# Fitting an antibody Fv to a Fur family regulator

The binder covers a surface near the N-terminus of a Fur family transcriptional regulator from Microbispora, where short helices and loops present a mix of charged and nonpolar side chains.

Target sequence: MAGEAGTRMREAGLRVTRPRVAVIGALEAMRGHHTADEVHAHLARNDVALPRTSVYNSLTALADAGLVMRADVGRGAIVYEVAETWHHHFVCGRCGGVSDVACLAGARPCLTPGEDVGAVDEAQVVFRGTCRRCLDADGGGDTAHEH

Starting Fv: VH: QVQLQESGPGLVAPSQSLSITCTVSGFPFTDYSINWVRQPPGKGLEWLGMISYSGSTYYNSALKSRLSISKDNSKSQVFLKMNSLHTDDTARYYCARSEGGSMDYWGQGTTVTVSS VL: DIVLTQSPASLSASVGETVTITCRASGNVHNNLAWYQQKQGKSPQLLVYYADLLEDGVPSRFSGSGSGTQYSLKINSLQPDDFGSYYCQHYNGGHTFGGGTKLEIK

The predicted pose of the binder on its target:
């Protein structure tokens, strides 16, 4: 059958195009959270030369169709990922690392506004702080454990 | 009507240089990469290199020292130059466009014979 | 550099049969693999890209599959127009063609 990406695009009402396939394939290969510039650089390193605008437009179309998640993580940084489950993000203020945080409510929107603002399609939460790795580096190894 | 057309010298002597022009039309030339591929008589396809939409060049590592690819955006032309020809460079030379890595439209190819 | 090994090198089959051509990569190409058909005396034509996506206008009896280092092109219910040569090609950190498979009418 057509690739999983192609089938998902058609089911979402997107035309299957080479830039869209290349971009979602890049995100699947890179894993994790990436900016449009990082996706563009990855494709170029693999001899897949797409204009930056083609990469950006493809990411936008894929995100608008729900095939990738788009998150604004601050400092003008928009990151994209192929997400198997909907989730929130944590951004480390020290190292800049971005990680997934499960939505404990289990449905999106995971949070509901306290007042009737209209029909809510999505809510995103960004947690900001210091990640475990950076805390461990400051704390000299989390105190002496046996191993 | 996407079209690519190769134009080359036909017959070239060993040790000389080969120059082939690919003229393209029917698509936004600045949105695609142009690849060069050759096929010796009775043999398979060999990728030579490409020039991207932005002008960056990429080459087959085994042939890199002998190849140069350039383009003229105003004329929608891509140029292949190969130096120090051997009789083994006898082949049909194709240009082909790509977007996202695969080559969807090919020229008809031009035959270059390297012979004394 | 990644080397692609196609098998078989040649294949004879009758109209109406189903055939499968394989392409093995020496390293992971992450589905960045295309299949081309070349009829005698003609330029190659793209059949499949990204391992299993059909190019527009290619009949649905063609299908690609595989991942990682192992890929296949399957042709169901062979037609007279399907005879010719077939090439795989990767575009994952370089570009290389397989050695080709000649499909001949039995």
């Amino acid at each position: 059958m057509a690739g999983e990406a192609g089938t998902r695009m058609r089911e979402a009402g997107l035309r299957v195009t080479r830039p869209r396939v290349a971009v979602i394939g890049a995100l699947e290969a890179m894993r994790g959270h990436h900016t449009a510039d990082e996706v563009h650089a990855h494709l170029a390193r693999n001899d897949v030369a797409l204009p930056r605008t083609s990469v950006y437009n493809s990411l936008t179309a894929l995100a608008d169709a729900g095939l990738v998640m788009r998150a604004d993580v601050g400092r003008g940084a928009i990151v994209y990922e192929v997400a198997e489950t909907w989730h929130h993000h944590f951004v480390c203020g020290r190292c800049g690392g971005v990680s997934d945080v499960a939505c404990l409510a289990g449905a999106r929107p995971c949070l509901t506004p306290g007042e009737d603002v209209g029909a809510v399609d999505e809510a995103q939460v960004v947690f900001r702080g210091t990640c475990r790795r950076c805390l461990d580096a400051d704390g000299g190894g989390d105190t002496a454990h046996e191993h | 009507q996407v079209q690519l057309q190769e134009s080359g010298p036909g017959l070239v002597a060993p040790s000389q240089s080969l120059s082939i022009t690919c003229t393209v039309s029917g698509f936004p030339f600045t949105d695609y990469s142009i690849n060069w591929v050759r096929q010796p008589p009775g043999k398979g396809l060999e990728w030579l290199g490409m020039i991207s939409y932005s002008g960056s060049t990429y080459y087959n590592s085994a042939l890199k020292s002998r190849l140069s690819i350039s383009k003229d955006n105003s004329k929608s032309q891509v140029f292949l130059k190969m130096n120090s020809l051997h009789t083994d460079d006898t082949a049909r030379y194709y240009c082909a466009r790509s977007e996202g890595g695969s080559m969807d439209y090919w020229g008809q190819g031009t035959t270059v014979t390297v012979s004394s | 550099d990644i080397v692609l090994t196609q098998s078989p090198a040649s294949l004879s089959a009758s109209v109406g049969e189903t055939v499968t051509i394989t392409c093995r990569a020496s390293g992971n190409v992450h589905n960045n693999l295309a299949w081309y058909q070349q009829k005698q005396g003609k330029s190659p034509q793209l059949l499949v890209y990204y391992a299993d996506l059909l190019e527009d206008g290619v009949p649905s009896r063609f299908s690609g599959s595989g991942s990682g280092t192992q890929y296949s092109l399957k042709i169901n219910s062979l037609q007279p127009d399907d005879f010719g040569s077939y090439y795989c090609q990767h575009y994952n950190g370089g570009h290389t063609f397989g050695g080709g498979t000649k499909l001949e009418i039995k």

Binder residues carry the prefix VH or VL, and all others belong to the target. Numbering is sequential along each chain. Every structure and outcome here comes from computational prediction, and none from an assay. Each candidate is built on and compared with the reference, the best design so far.

## Candidate 1

What does VL Asp52Ile do in CDR-L2?

Result: It is predicted to be strongly deleterious. The aspartate rests against Ala2 and hydrogen-bonds to the Gly3 backbone. Isoleucine's side chain cannot make that bond, which may be why the Fv finds no reliable placement. The starting design remains the reference.

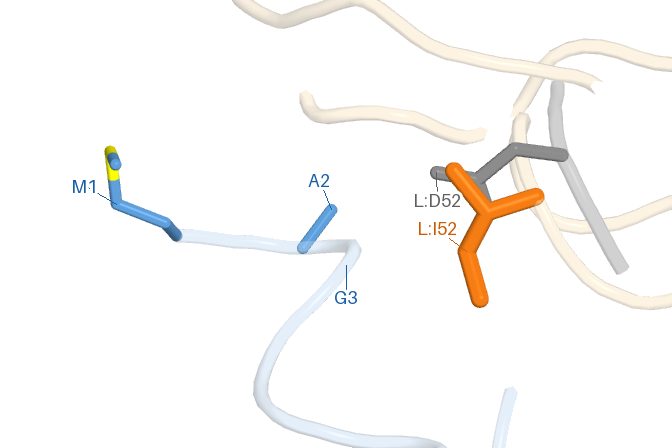
VL Asp52Ile beside Met1, Ala2 and Gly3, with the old side chain gray, the new one orange and target residues blue. Each close-up shows one of several predicted models, with close polar atoms joined by dashes; some don't hold up in repeat predictions, and the text doesn't count them.

## Candidate 2

How do VH Gly100Tyr and VH Asp104Glu affect CDR-H3?

Result: The pair is predicted to improve binding. Glycine hardly reaches the target, whereas tyrosine lies against Ala22, Leu43, Val48 and Leu50. VH Glu104 keeps the salt bridge to Arg18. Elsewhere, VH Glu99 gains contact with Arg18, and VH Tyr53 loses its hydrogen bond to His40. Covering the nonpolar patch plausibly helps, though neither substitution is tested alone. Both enter the reference.

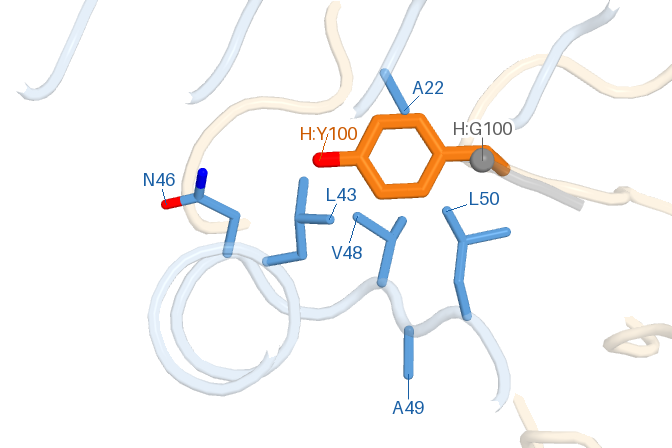
VH Gly100Tyr among Ala22, Leu43, Val48 and Leu50.

## Candidate 3

What follows from VH Tyr58Val with VL His95Tyr?

Result: The combination is predicted to be neutral. Valine touches Asp47, as the tyrosine did. VL Tyr95 turns a marginal contact into a hydrogen bond to the Asp47 backbone and packing against Val48. These additions bring no net gain, so the reference stands.

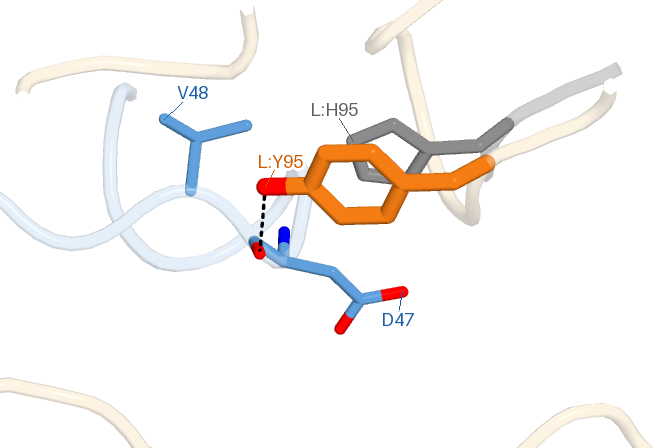
VL His95Tyr next to Asp47 and Val48.

## Candidate 4

How does the Fv respond to VL Tyr50Phe, Tyr91Asn, Asn92Leu and Gly93Glu together?

Result: They are predicted to weaken binding sharply. VL Phe50 keeps Val21 but trades Gly25 for Ala22. VL Asn91 and VL Glu93 form hydrogen bonds with Asn46, which VL Leu92 only grazes. The pose shifts, and VH gains contacts with Asp47 while VH Tyr53 leaves Leu50 and Pro51. That loss may outweigh the new bonds. None of the four is kept.

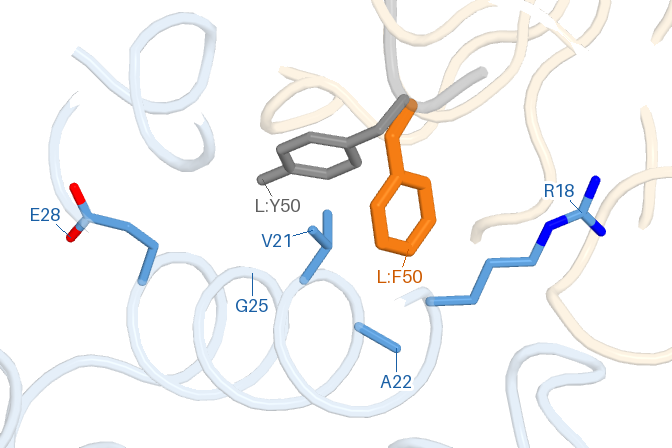
VL Tyr50Phe near Val21, Ala22 and Gly25.

## Candidate 5

What happens with VH Tyr53Val and VH Glu104Asp?

Result: A large loss of binding is predicted. In the reference, VH Tyr53 lies along Ala49, Leu50 and Pro51 and hydrogen-bonds to the Leu50 backbone, while VH Glu104 pairs with Arg18. With both shortened, the model cannot settle on a complex. Aspartate made that salt bridge in the starting design, so suspicion leans toward the valine. The reference is unchanged.

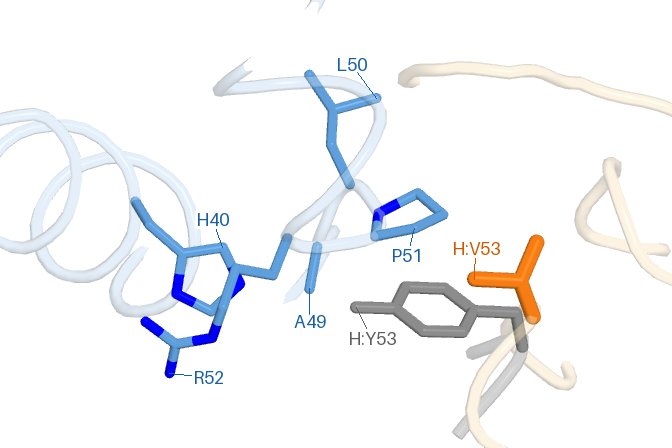
VH Tyr53Val by Ala49, Leu50 and Pro51.

## Candidate 6

And if VH Tyr53Val comes with VH Ser102Thr?

Result: This pair is predicted to impair binding severely. Again no dependable pose emerges. VH Ser102 only brushes Arg18, so the shared valine, lacking tyrosine's ring and hydroxyl, looks the likelier cause in this background. Both substitutions are dropped.

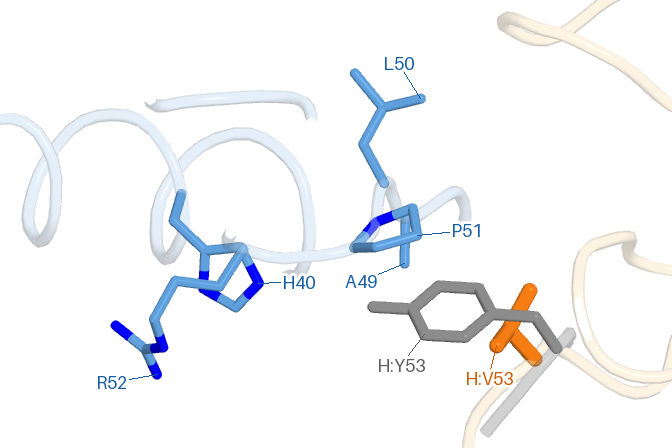
VH Tyr53Val, laid onto the reference pose, beside Ala49, Leu50 and Pro51.

## Candidate 7

What comes of combining VH Tyr53Val, VH Tyr100Ala, VH Glu104Asp and VL His95Tyr?

Result: The set is predicted to be beneficial. VH Val53 keeps contact with Ala49, Leu50 and Pro51, without the hydrogen bond. VH Ala100 gives up most of the tyrosine's packing, VH Asp104 still pairs with Arg18, and VL Tyr95 bonds to the Asp47 backbone. VH Asp31 now meets Pro51, and VH Glu99 forms a salt bridge with Arg18, although the like-charged VH Arg97 also comes close.

Only VH Ala100 and VL Tyr95 separate this design from candidate 5, so one or both must account for the reversal. Perhaps the smaller alanine lets the loops seat differently. This becomes the reference.

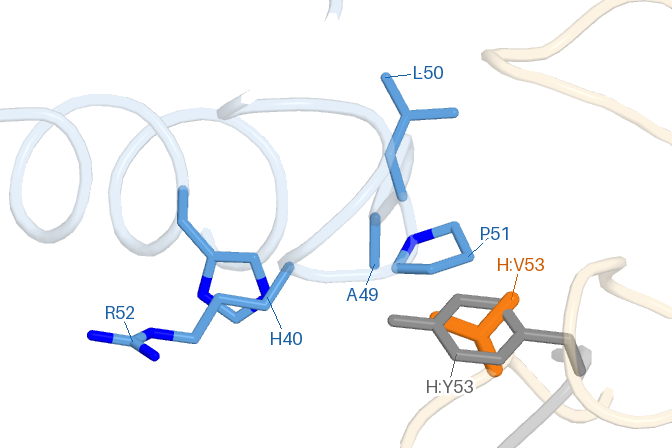
VH Tyr53Val with Ala49, Leu50 and Pro51.

## Candidate 8

Where do VH Ala100Asp and VL Leu53Ala lead?

Result: They are predicted to be highly deleterious. No trustworthy arrangement is found. Aspartate would put a charge beside nonpolar Ala22, Val48 and Leu50, and alanine would remove much of the leucine's contact with Val21. Either could be responsible, and neither is retained.

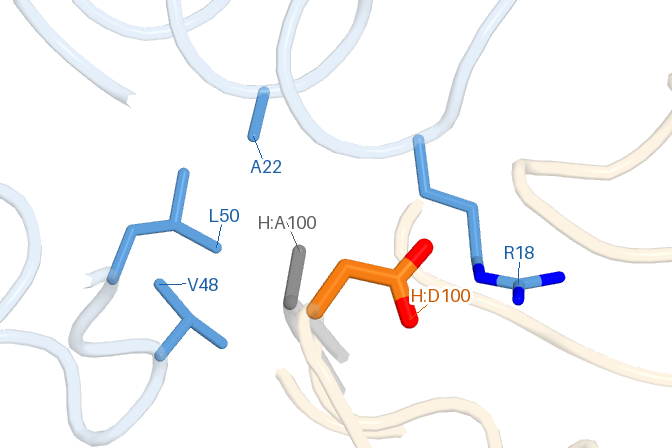
VH Ala100Asp, overlaid on the reference pose, near Arg18, Ala22, Val48 and Leu50.

## Candidate 9

What is the effect of VL Asn31His with VL Tyr49His?

Result: Binding is predicted to weaken greatly. VL Asn31 touches Ala2, and the framework residue VL Tyr49 lies against Arg18. With histidine at both, the docking becomes uncertain. Histidine may be a poorer partner for arginine than tyrosine's electron-rich ring, but the two effects cannot be separated. The reference holds.

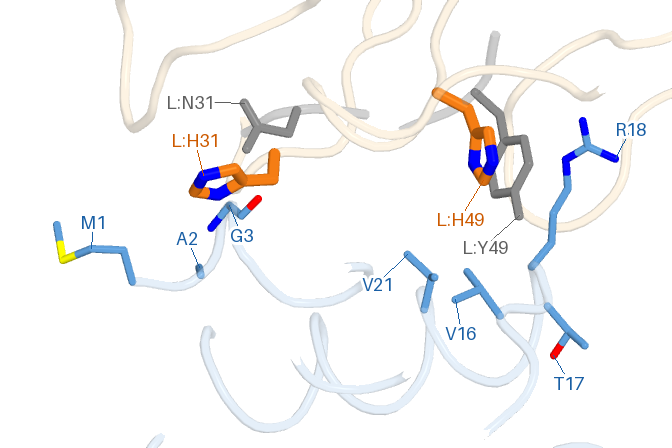
VL Asn31His and VL Tyr49His near Ala2 and Arg18.

## Candidate 10

How do VH Asp31Trp and VL Gly94His fare?

Result: The two are predicted to impair binding heavily. The aspartate touches Pro51, but tryptophan finds no lasting contact. VL His94 makes a backbone hydrogen bond to Asp47, and VH Ser102 bonds to Arg18, yet VH Val53 loses Ala49 and Leu50. A looser hold on that loop may explain the drop. Neither carries forward.

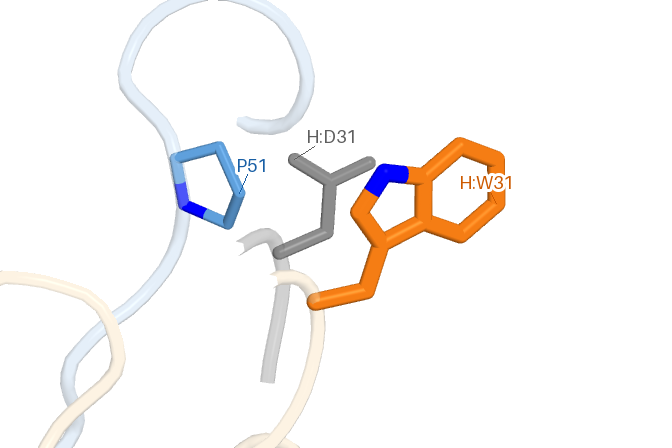
VH Asp31Trp beside Pro51.

## Candidate 11

What about VH Glu99Asp with VL Gly93Glu?

Result: A strongly deleterious effect is predicted. The model gives no convincing complex. VH Glu99 touches Pro19 and forms a salt bridge with Arg18, which the shorter aspartate may struggle to reach. Meanwhile, VL Glu93 would bring negative charge near Asp47. The blame is unresolved, and the reference stays.

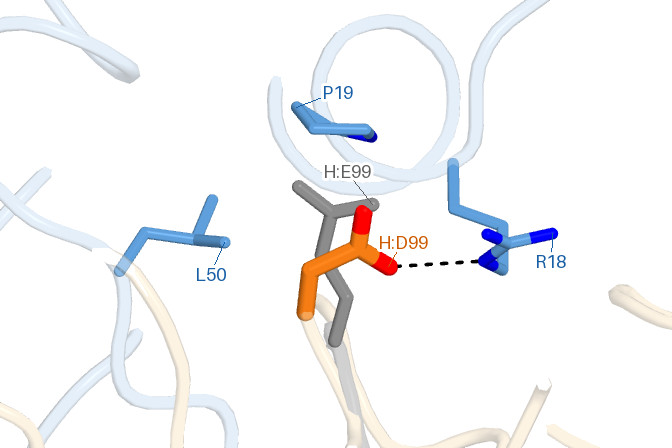
VH Glu99Asp near Arg18, Pro19 and Leu50.

## Candidate 12

What changes with VH Ser102Gly and VL Tyr50Lys?

Result: They are predicted to weaken binding substantially. The substituted positions offer little explanation, since glycine still skims Arg18 and lysine still touches Ala2 and Val21. Elsewhere, contacts around Arg18 rearrange, and VH Val53 loses Leu50 and Pro51, which may be the real cost. Both are discarded.

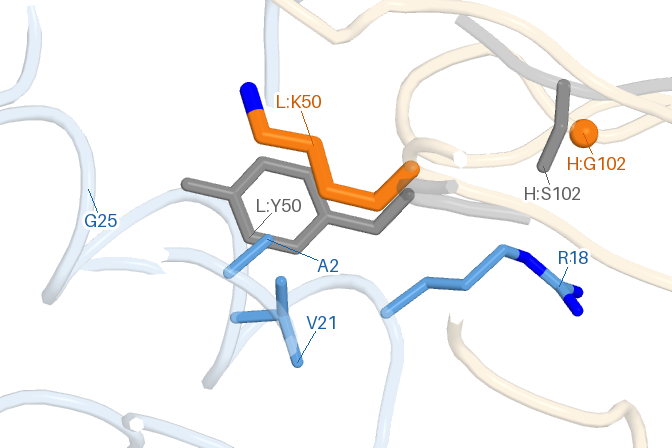
VL Tyr50Lys and VH Ser102Gly with Ala2, Arg18, Val21 and Gly25.

## Candidate 13

What does VH Asp104Tyr do on its own?

Result: It is predicted to impair binding. The salt bridge disappears, and tyrosine scarcely reaches Arg18. VH Ala100 gains contact with that arginine and VH Arg97 moves away from it, but VH Val53 loses Pro51. Since aspartate and glutamate both form the bridge, negative charge seems to be what matters. The aspartate stays.

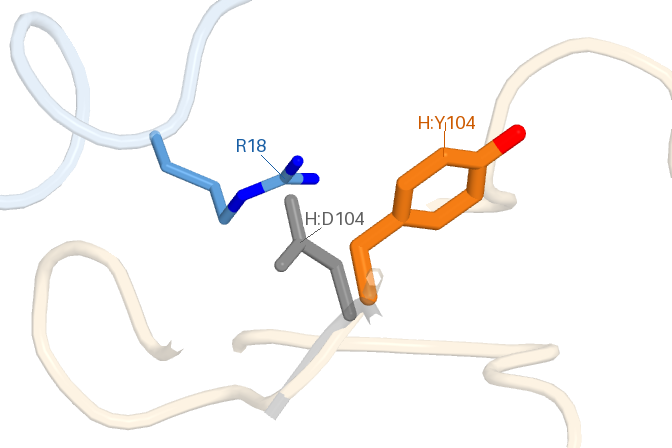
VH Asp104Tyr beside Arg18.

## Candidate 14

How does VH Tyr58Ile play out in CDR-H2?

Result: It is predicted to strengthen binding. Both side chains rest against Asp47, so the contacts do not explain the gain. A compact branched residue may fit better, although valine brought no net benefit in candidate 3, alongside another substitution and in a different background. Isoleucine joins the reference.

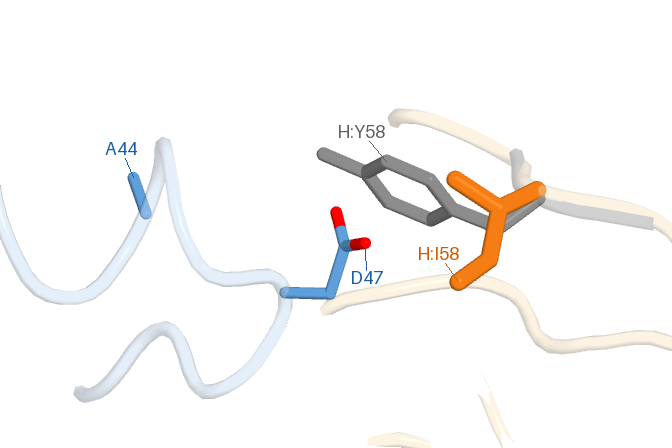
VH Tyr58Ile near Ala44 and Asp47.

## The best design

Candidate 14 is the best overall, with a confidently modelled interface and much better predicted binding than the start. Its net substitutions are VH Tyr53Val, VH Tyr58Ile, VH Gly100Ala and VL His95Tyr.

Final Fv: VH: QVQLQESGPGLVAPSQSLSITCTVSGFPFTDYSINWVRQPPGKGLEWLGMISVSGSTIYNSALKSRLSISKDNSKSQVFLKMNSLHTDDTARYYCARSEAGSMDYWGQGTTVTVSS VL: DIVLTQSPASLSASVGETVTITCRASGNVHNNLAWYQQKQGKSPQLLVYYADLLEDGVPSRFSGSGSGTQYSLKINSLQPDDFGSYYCQHYNGGYTFGGGTKLEIK

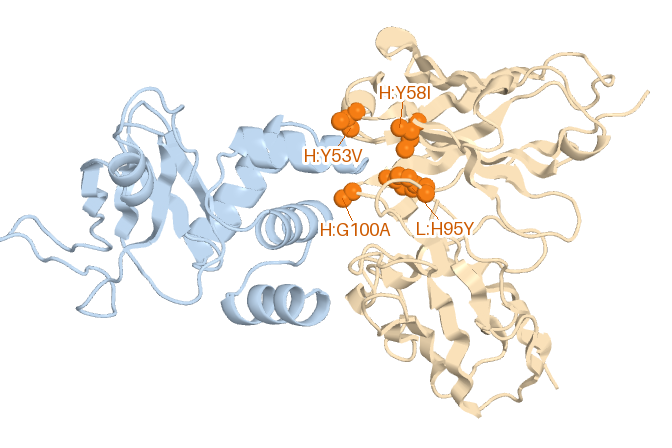
The final complex, with the target pale blue, the binder pale orange and side chains that differ from the start as orange spheres.

## What this target wants

The predictions favor acidic side chains around Arg18, supplied by VH Glu99, VH Asp104 and VL Glu55, with the ring of VL Tyr49 alongside. Near the N-terminus, they favor VL Asp52 for its hydrogen bond to Gly3. VL Tyr50 and VL Leu53 provide nonpolar cover for Val21.

On the Asp47 to Pro51 loop, the preferred combination is VH Ile58, the backbone of VL Gly94 and VL Tyr95 at Asp47, with VH Val53 along Ala49, Leu50 and Pro51. That valine succeeds only in designs that also carry VH Ala100 and VL Tyr95.

The clearest things to avoid are isoleucine at VL 52 and tyrosine at VH 104, each of which removes a polar interaction. Combined substitutions also suggest caution with charge at VH 100 or VL 93. Finally, the predictions disfavor changes that pull VH 53 away from its loop, even when they add hydrogen bonds elsewhere.